Side-chain edits in an antibody Fv directed at an HxlR-type domain

The target was a bacterial HTH hxlR-type domain-containing protein.

Target sequence: MNVSITENIGENSKTRSVRRRAGRTGCSVEATLSVIGGVWKPVLLFHLLGGRLRFNALCRLTPNATQRMITLQLRELEADGIVARTVYPEVPPRVEYELTPLGHSLKPVLLSMRSWGADFQASLDESRVAAQPCEGAEPA

Starting Fv: VH: QVQLVQSGAEVKKPGASVKVSCKAFGYTFTDYYIHWVRQAPGQGLEWVGWIFPLLDSARYAQKFQGRVTMTRDTSISTAYMELSRLRSDDTAVYYCARDFDTGGYQALAYWGQGTMVTVSS VL: DIQMTQSPSSVSASVGDRVTIACQASQSVRNYLNWYQQRPGKAPQLLIYKASSLQSGVPSRFSGSGSGTDFTLTINSLQPEDFATYYCQQIYGPPFTFGGGTKLEIK

Folding the sequences together gives this model.
């Protein structure tokens, strides 16, 4: 273990050290995954493209995730400089998140993931069952 | 080629509302923010707000909060800005502009031609 | 809100001169700063993004520098077509405020 490197980095650097390790093969895709890789991170970021959201709203938008999981992933995104967290001193405290300018730079990546995912889901429906479509989901 | 075409000039009385349209061509409308920027005669540029059409989500400068509404119709690739309770100091050219393509950086690379809104009694 | 202050408000210069325009933010905007050119009667046009990156099609005589709170637009060999008003804009956070503008008049 290289203790001197860890001690010189600081709080955000510990998370970045983990992210950099994931990208050490020189592949830029691995570097991207070190930042947005996680069960819920891309989904949270997609919704934040629409603007600032309360923590509870983000949880409702990810109902299959625990609040602890969402908290941990948002804190990692904050540590990586992707989201900004604001705490309002109410009782109980209100916590909101929004994308930083760096976070907004992920927009093309997130939209590409959404587009690819939609095509993938459509191909699964075609190959699994020859169902008669009654009415498709309204386009986005 | 990206193009933003705005609705024509409007003359309004104080207290009225105006709705300016911005029709987008040459790109996937829902993938980019549309910003609204105004310029009073002889004055500088003022950011009014933006809308992200995919999520129908808008954010406004505090100065306009409560008087401006930004909407869109994705079926015709058109964004709208409505400004209510007009005052004479709302007289300006209103521009729509699209954000920068690569990397999601918010630079206004493409501009509509502008819509003159005149508020006079 | 982040205030953007431009100076000078106007400048008169000759063809071939070097002109500098300053833009100061009330707090750090890092490199999230754009420069626009607006010719009379026209919509603004993007010149520079990320403080120093030249937009496609912009002549190399234009350059931007700075970070944090202090930024400069430089025109190294002024041409007649550079008669326009120049605006900086921060995009560090909404509202994405503009500077007051600098009108460049060419003698």
């Amino acid at each position: 273990m290289n203790v001197s490197i860890t001690e010189n980095i600081g709080e955000n650097s510990k998370t970045r050290s983990v992210r950099r390790r994931a990208g050490r093969t020189g592949c830029s895709v691995e570097a991207t995954l070190s930042v947005i890789g996680g069960v819920w991170k891309p989904v949270l970021l997609f919704h934040l493209l629409g603007g600032r959201l309360r923590f509870n709203a983000l949880c409702r938008l990810t109902p299959n995730a625990t609040q602890r999981m969402i908290t941990l992933q948002l804190r990692e995104l904050e540590a990586d400089g992707i989201v900004a967290r604001t705490v309002y001193p109410e009782v109980p405290p209100r916590v909101e998140y929004e994308l930083t300018p760096l976070g907004h730079s992920l927009k093309p990546v997130l939209l590409s993931m959404r587009s690819w995912g939609a095509d993938f889901q459509a191909s699964l429906d075609e190959s699994r069952v020859a169902a008669q479509p009654c009415e498709g989901a309204e386009p986005a | 080629q990206v193009q933003l075409v705005q609705s024509g000039a409007e003359v309004k009385k104080p207290g009225a509302s105006v709705k300016v349209s911005c029709k987008a061509f040459g790109y996937t409308f829902t993938d980019y923010y549309i910003h609204w920027v105004r310029q009073a005669p002889g004055q500088g540029l003022e950011w009014v707000g933006w809308i992200f059409p995919l999520l129908d989500s808008a954010r406004y400068a505090q100065k306009f909060q409560g008087r401006v509404t930004m909407t869109r119709d994705t079926s015709i690739s058109t964004a709208y800005m409505e400004l209510s309770r007009l005052r004479s100091d709302d007289t300006a050219v209103y521009y729509c502009a699209r954000d920068f393509d690569t990397g999601g950086y918010q630079a206004l690379a493409y501009w509509g031609q502008g819509t003159m809104v005149t508020v006079s009694s | 809100d982040i205030q953007m202050t431009q100076s000078p408000s106007s400048v008169s210069a000759s063809v071939g001169d070097r002109v500098t325009i300053a833009c100061q933010a009330s707090q750090s905007v890092r490199n999230y700063l754009n420069w626009y050119q607006q010719r009379p009667g026209k919509a603004p046009q993007l010149l520079i993004y990320k403080a120093s990156s030249l937009q496609s099609g912009v002549p190399s005589r234009f350059s931007g520098s700075g970070s944090g709170t202090d930024f400069t637009l430089t025109i190294n060999s002024l041409q007649p077509e550079d008669f326009a008003t120049y605006y900086c804009q921060q995009i560090y956070g909404p509202p994405f405020t503009f500077g007051g503008g600098t009108k460049l008049e060419i003698k």

All structures and binding changes described here were computational predictions, and none was measured in the laboratory.

1. The first mutant was H:T30V + H:D31F + H:S57T (H: and L: mark the sequentially numbered heavy and light chains; target residues have no prefix). Its predicted affinity fell sharply relative to the starting design. In CDR-H1, H:D31 had made a backbone hydrogen bond to K107 and rested against L111, while H:T30 had no stable partner. In CDR-H2, H:S57 had lain against G50. The mutant could not be placed reliably on the target, and no single edit could be blamed.

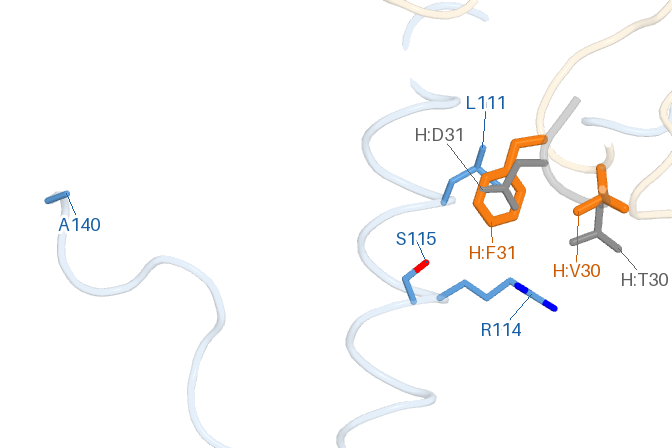
H:D31F and H:T30V are shown near L111, R114, S115 and A140, with old side chains in gray, new ones in orange and target residues in blue. Throughout, dashed lines are the polar contacts of just the one model drawn; the text goes by what most predictions agree on, which may be fewer bonds.

2. The modelled effect of H:Y33E + H:L55W was to weaken binding greatly. H:Y33 had hydrogen-bonded to H104 and the L49 backbone while leaning on K107, and H:L55 had fitted against F46, L49 and G50. No dependable complex emerged. Glutamate may have lacked the reach and ring surface of tyrosine, or tryptophan may have been too bulky for the leucine's site.

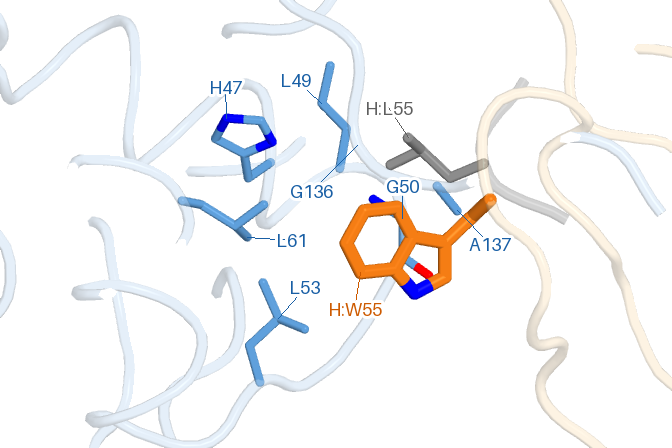
H:L55W is shown with its target surroundings, including H47, L49 and G50.

3. Adding H:Q106F + H:A109G was expected to make binding tighter. In CDR-H3, H:Q106 had only grazed H104, whereas phenylalanine settled against it, plausibly because an aromatic ring offers histidine a broad, flat surface. H:109 had no persistent target contact in either form, and H:Y33 lost its packing against K107. The ring was the more visible explanation, although an effect of glycine on loop shape could not be excluded. Both edits were carried forward.

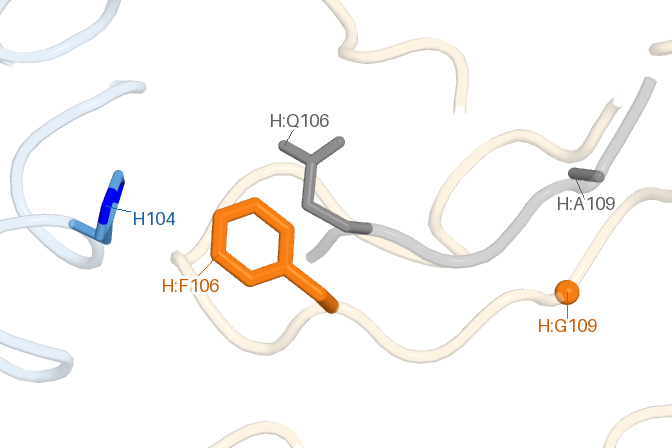
H:Q106F and H:A109G are shown with target residue H104.

4. For H:D101S + H:F106Q + H:G109A, computed affinity fell far below that of the best design so far. This mutant undid both recent edits, removing the ring beside H104, and its binding geometry was uncertain. H:D101 had no steady partner on the target, but the loss seemed to exceed the earlier gain, suggesting an indirect role for the aspartate.

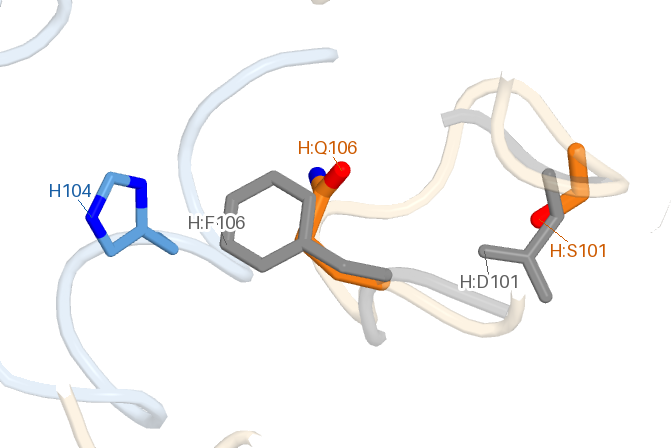
H:F106Q and H:D101S are drawn together with target residue H104.

5. What H:Y33H + H:L54F + H:T102I did to predicted binding was weaken it severely. H:Y33 had hydrogen-bonded to the L49 backbone, H:L54 had nestled against F46 and R114, and H:T102 had brushed K107 and P108. Histidine may have been too short to keep the hydrogen bond, or phenylalanine too large to replace leucine, but there was no trustworthy structure to decide the matter.

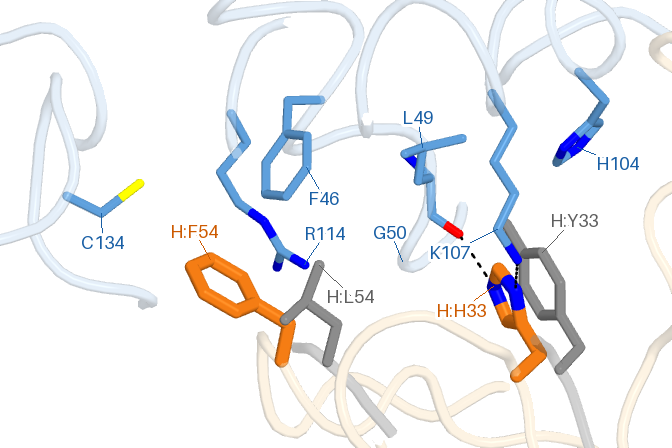
H:L54F and H:Y33H are shown among target residues including F46, L49, K107 and R114.

6. Introducing H:L54E + H:T102Y + H:F106Q was predicted to make binding much weaker. It put a charge where leucine had met F46 and R114, enlarged a residue near K107 and P108, and removed the ring at H104. The new contacts could not be established. Although glutamate could in principle pair with R114, a carboxylate may have been poorly suited to the nonpolar face of F46.

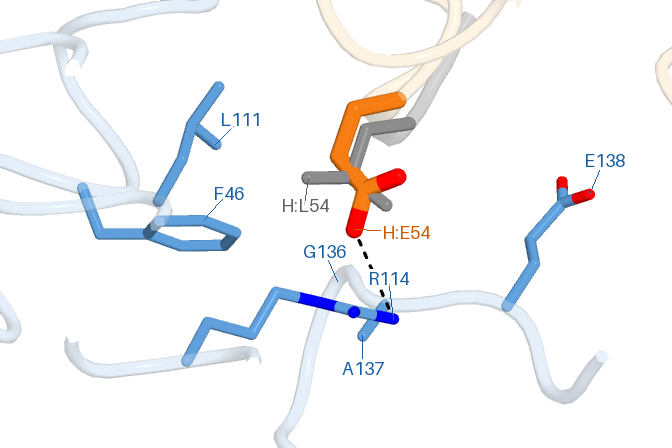
H:L54E is shown near F46, L111, R114 and A137.

7. With H:D99W + H:T102Y, modelled affinity dropped steeply against the best design so far. H:D99 had formed a salt bridge with K107, which tryptophan cannot do, and H:T102 had only skimmed K107 and P108. The mutant found no convincing placement. Either the lost charge or crowding by two large rings in CDR-H3 could have been responsible.

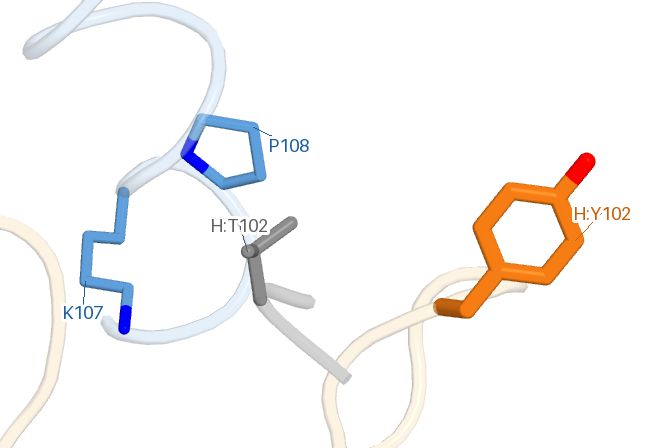
H:T102Y is shown beside K107 and P108, with the mutant laid onto the earlier design's pose.

8. The predicted effect of H:D31Y + H:S57T + H:G103S was to strengthen binding. H:Y31 kept the backbone hydrogen bond to K107 and the contact with L111, a nonpolar residue that may suit a ring better than a carboxylate. H:T57 stayed against G50 and added a hydrogen bond to its backbone, while H:S103, like the glycine, lay at the fringe of H104, S105 and P108. Elsewhere, H:Y33 regained its packing with K107, and H:W50 came against G50 and G51. The gain could not be divided among the edits, and all three were kept.

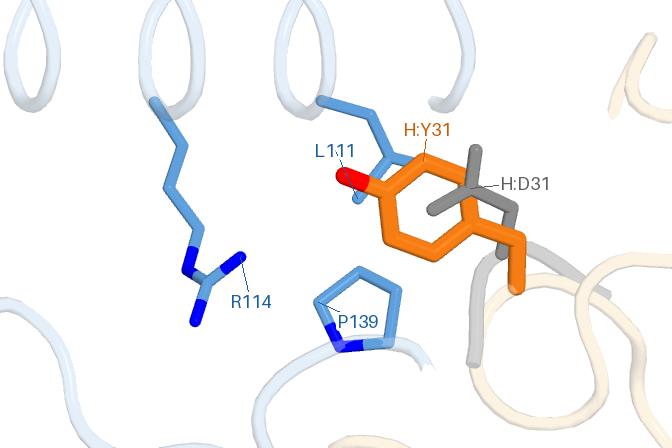
H:D31Y is shown with L111, R114 and P139.

9. Adding H:T30L + H:F106Q was expected to make binding weaker. Leucine reached P139, where threonine had made no lasting contact, and the salt bridge between H:D99 and K107, absent from the best design so far, returned. Glutamine, however, scarcely met H104. The loss of aromatic packing probably outweighed the added contacts, though the leucine may have carried its own cost.

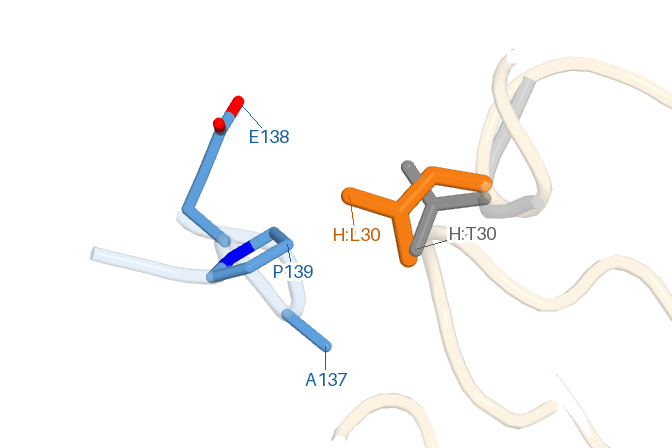
H:T30L is shown near A137, E138 and P139.

10. For H:T28I + H:R59I, predicted affinity stayed about level with the best design so far. H:28 had no regular target contact before or after. H:R59 had formed a salt bridge with E98 while lying close to the positive charge of R52. Isoleucine gave up both and rested on G51, and L:Y92 gained contact with P101. Removing an attraction and a repulsion together may have roughly balanced out. Neither edit was retained.

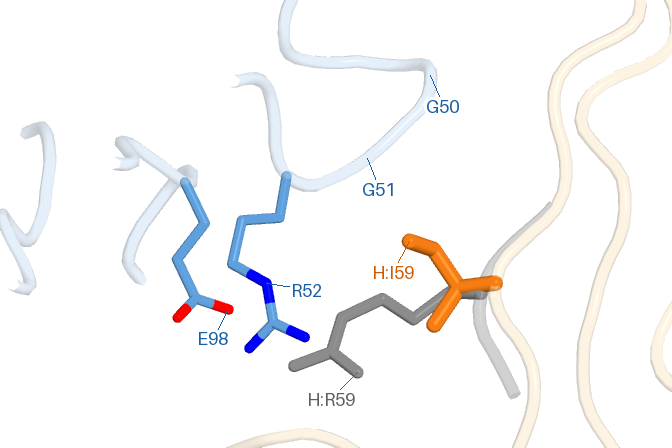
H:R59I is shown with G50, G51, R52 and E98.

11. What H:T57S + H:T102D + L:G93S did to computed binding was strengthen it. The restored H:S57 still lay against G50 but lacked threonine's hydrogen bond. H:D102 remained in only marginal contact with K107 and P108, and L:93 in CDR-L3 stayed without a stable partner, although its neighbour L:Y92 now met P101. Aspartate may have offered some attraction to K107, but the contacts did not clearly explain the gain. This mutant became the best design so far.

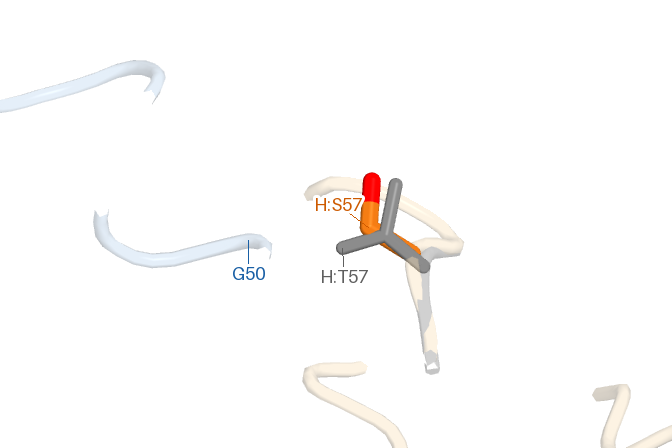
H:T57S is shown next to G50.

12. Introducing H:Y31M + H:R59H + L:Y92L was predicted to make little difference to binding. Methionine preserved the backbone hydrogen bond to K107 but not the packing with L111. Histidine stayed against R52, shedding both the charge repulsion there and the E98 salt bridge, and leucine took over tyrosine's contact with P101. These positions appeared tolerant, unless opposing effects had cancelled. The edits were not carried forward.

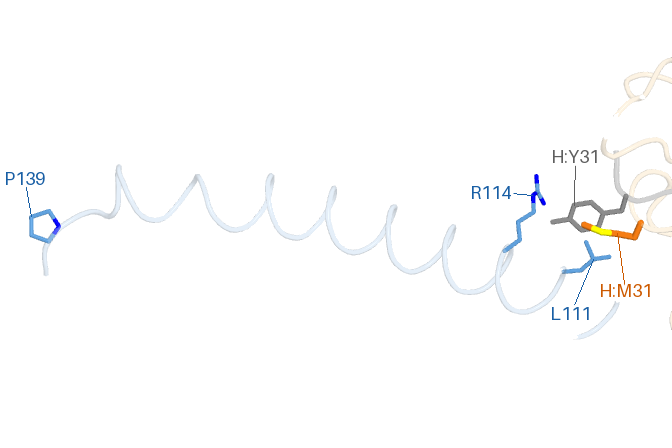
H:Y31M is drawn with L111, R114 and P139.

13. For H:S57T + H:S103L + L:S93R, modelled affinity fell relative to the best design so far. Threonine recovered its hydrogen bond to the G50 backbone, L:R93 formed a salt bridge with E98, H:Y33 hydrogen-bonded to H104, and H:D102 pressed against P108. On the other hand, H:L103 retained only a glancing contact with S105, and packing was lost between H:Y33 and K107 and between L:Y92 and P101. The larger side chains may have shifted the fit at a cost that the new contacts did not repay.

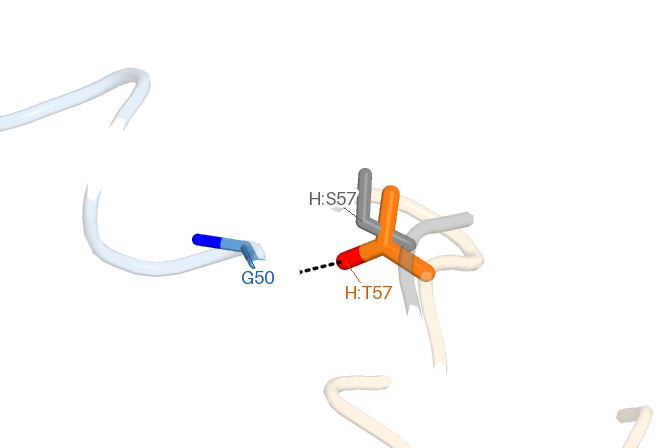
H:S57T is shown beside G50.

14. The computed effect of H:Y31D + H:D101S + H:F106Q was to weaken binding greatly. H:D31 kept tyrosine's contacts with K107 and L111, H:101 still had no steady partner, and the H:D99 salt bridge to K107 reappeared. The clearest loss was at H104, which H:Q106 no longer engaged. As in mutant 4, pairing H:D101S with H:F106Q accompanied a large decline, again hinting that H:D101 supported the loop.

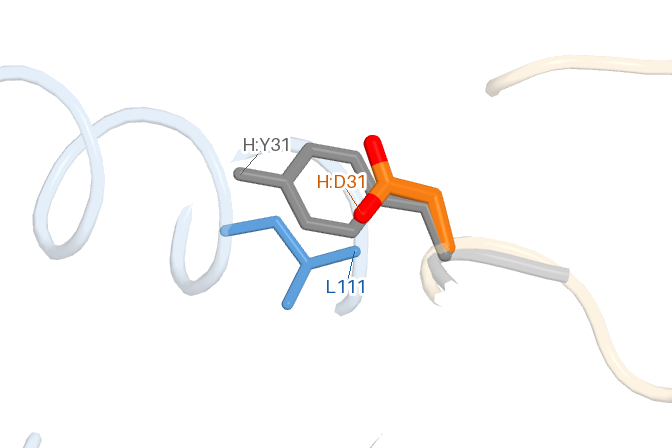
H:Y31D is shown near L111, with the old binder laid onto the new pose.

15. Adding H:L54R + H:S57Q was expected to make binding far weaker. H:L54 had lain against F46, R114 and A137, with a hydrogen bond joining its backbone to that of A137. Arginine still met F46 and R114, but it lost A137 and brought a positive charge close to R114. Glutamine preserved the G50 contact, so the arginine was the likelier cause, though it was not tested alone.

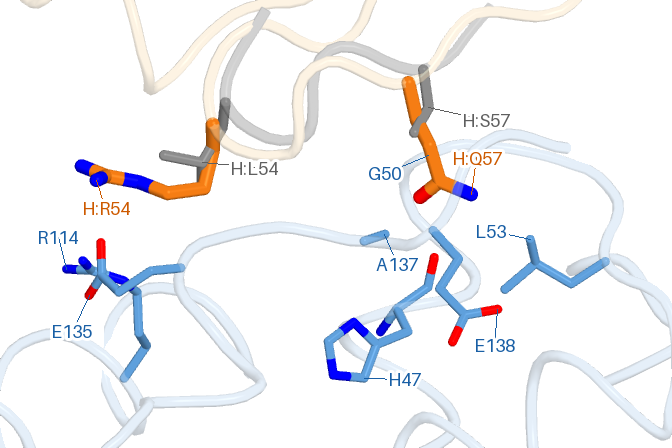
H:L54R and H:S57Q are shown among target residues including G50, R114 and A137.

The best design overall was mutant 11, which differed from the start by H:D31Y + H:T102D + H:G103S + H:Q106F + H:A109G + L:G93S. Its predicted binding was far better than that of the starting Fv, and its interface was modelled with moderate confidence.

Final Fv: VH: QVQLVQSGAEVKKPGASVKVSCKAFGYTFTYYYIHWVRQAPGQGLEWVGWIFPLLDSARYAQKFQGRVTMTRDTSISTAYMELSRLRSDDTAVYYCARDFDDSGYFALGYWGQGTMVTVSS VL: DIQMTQSPSSVSASVGDRVTIACQASQSVRNYLNWYQQRPGKAPQLLIYKASSLQSGVPSRFSGSGSGTDFTLTINSLQPEDFATYYCQQIYSPPFTFGGGTKLEIK

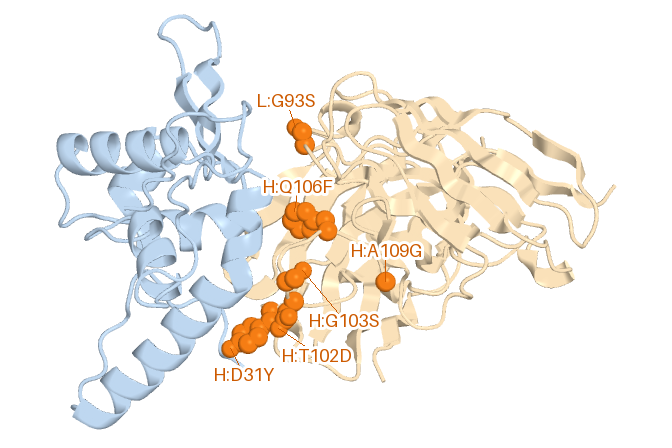
The final complex is shown with the target in pale blue, the binder in pale orange and side chains that differ from the start as orange spheres.

The predictions favored a binder that covered the target's helical surfaces around F46–G50 and P101–R114 with aromatic and aliphatic side chains. In CDR-H2, H:F52, H:L54 and H:L55 covered F46 and L49, H:L54 also reached R114 and A137, and H:W50 and a small residue at H:57 lay over G50. H:Y33 hydrogen-bonded to the L49 backbone, H:Y31 met K107 and L111, and L:Y32 and L:Y92 rested on P101. Phenylalanine at H:106 appeared to suit H104, since every mutant that restored glutamine fared worse. H:59 and L:92 seemed more permissive.

The predictions disfavored mutants with a charge of either sign or a ring at H:54, a shorter polar residue at H:33, tryptophan at H:55 or H:99, or serine in place of H:D101. Each of these edits came with others, so their individual costs remained inferences. Overall, the predictions favored preserving close packing and backbone hydrogen bonds over adding salt bridges.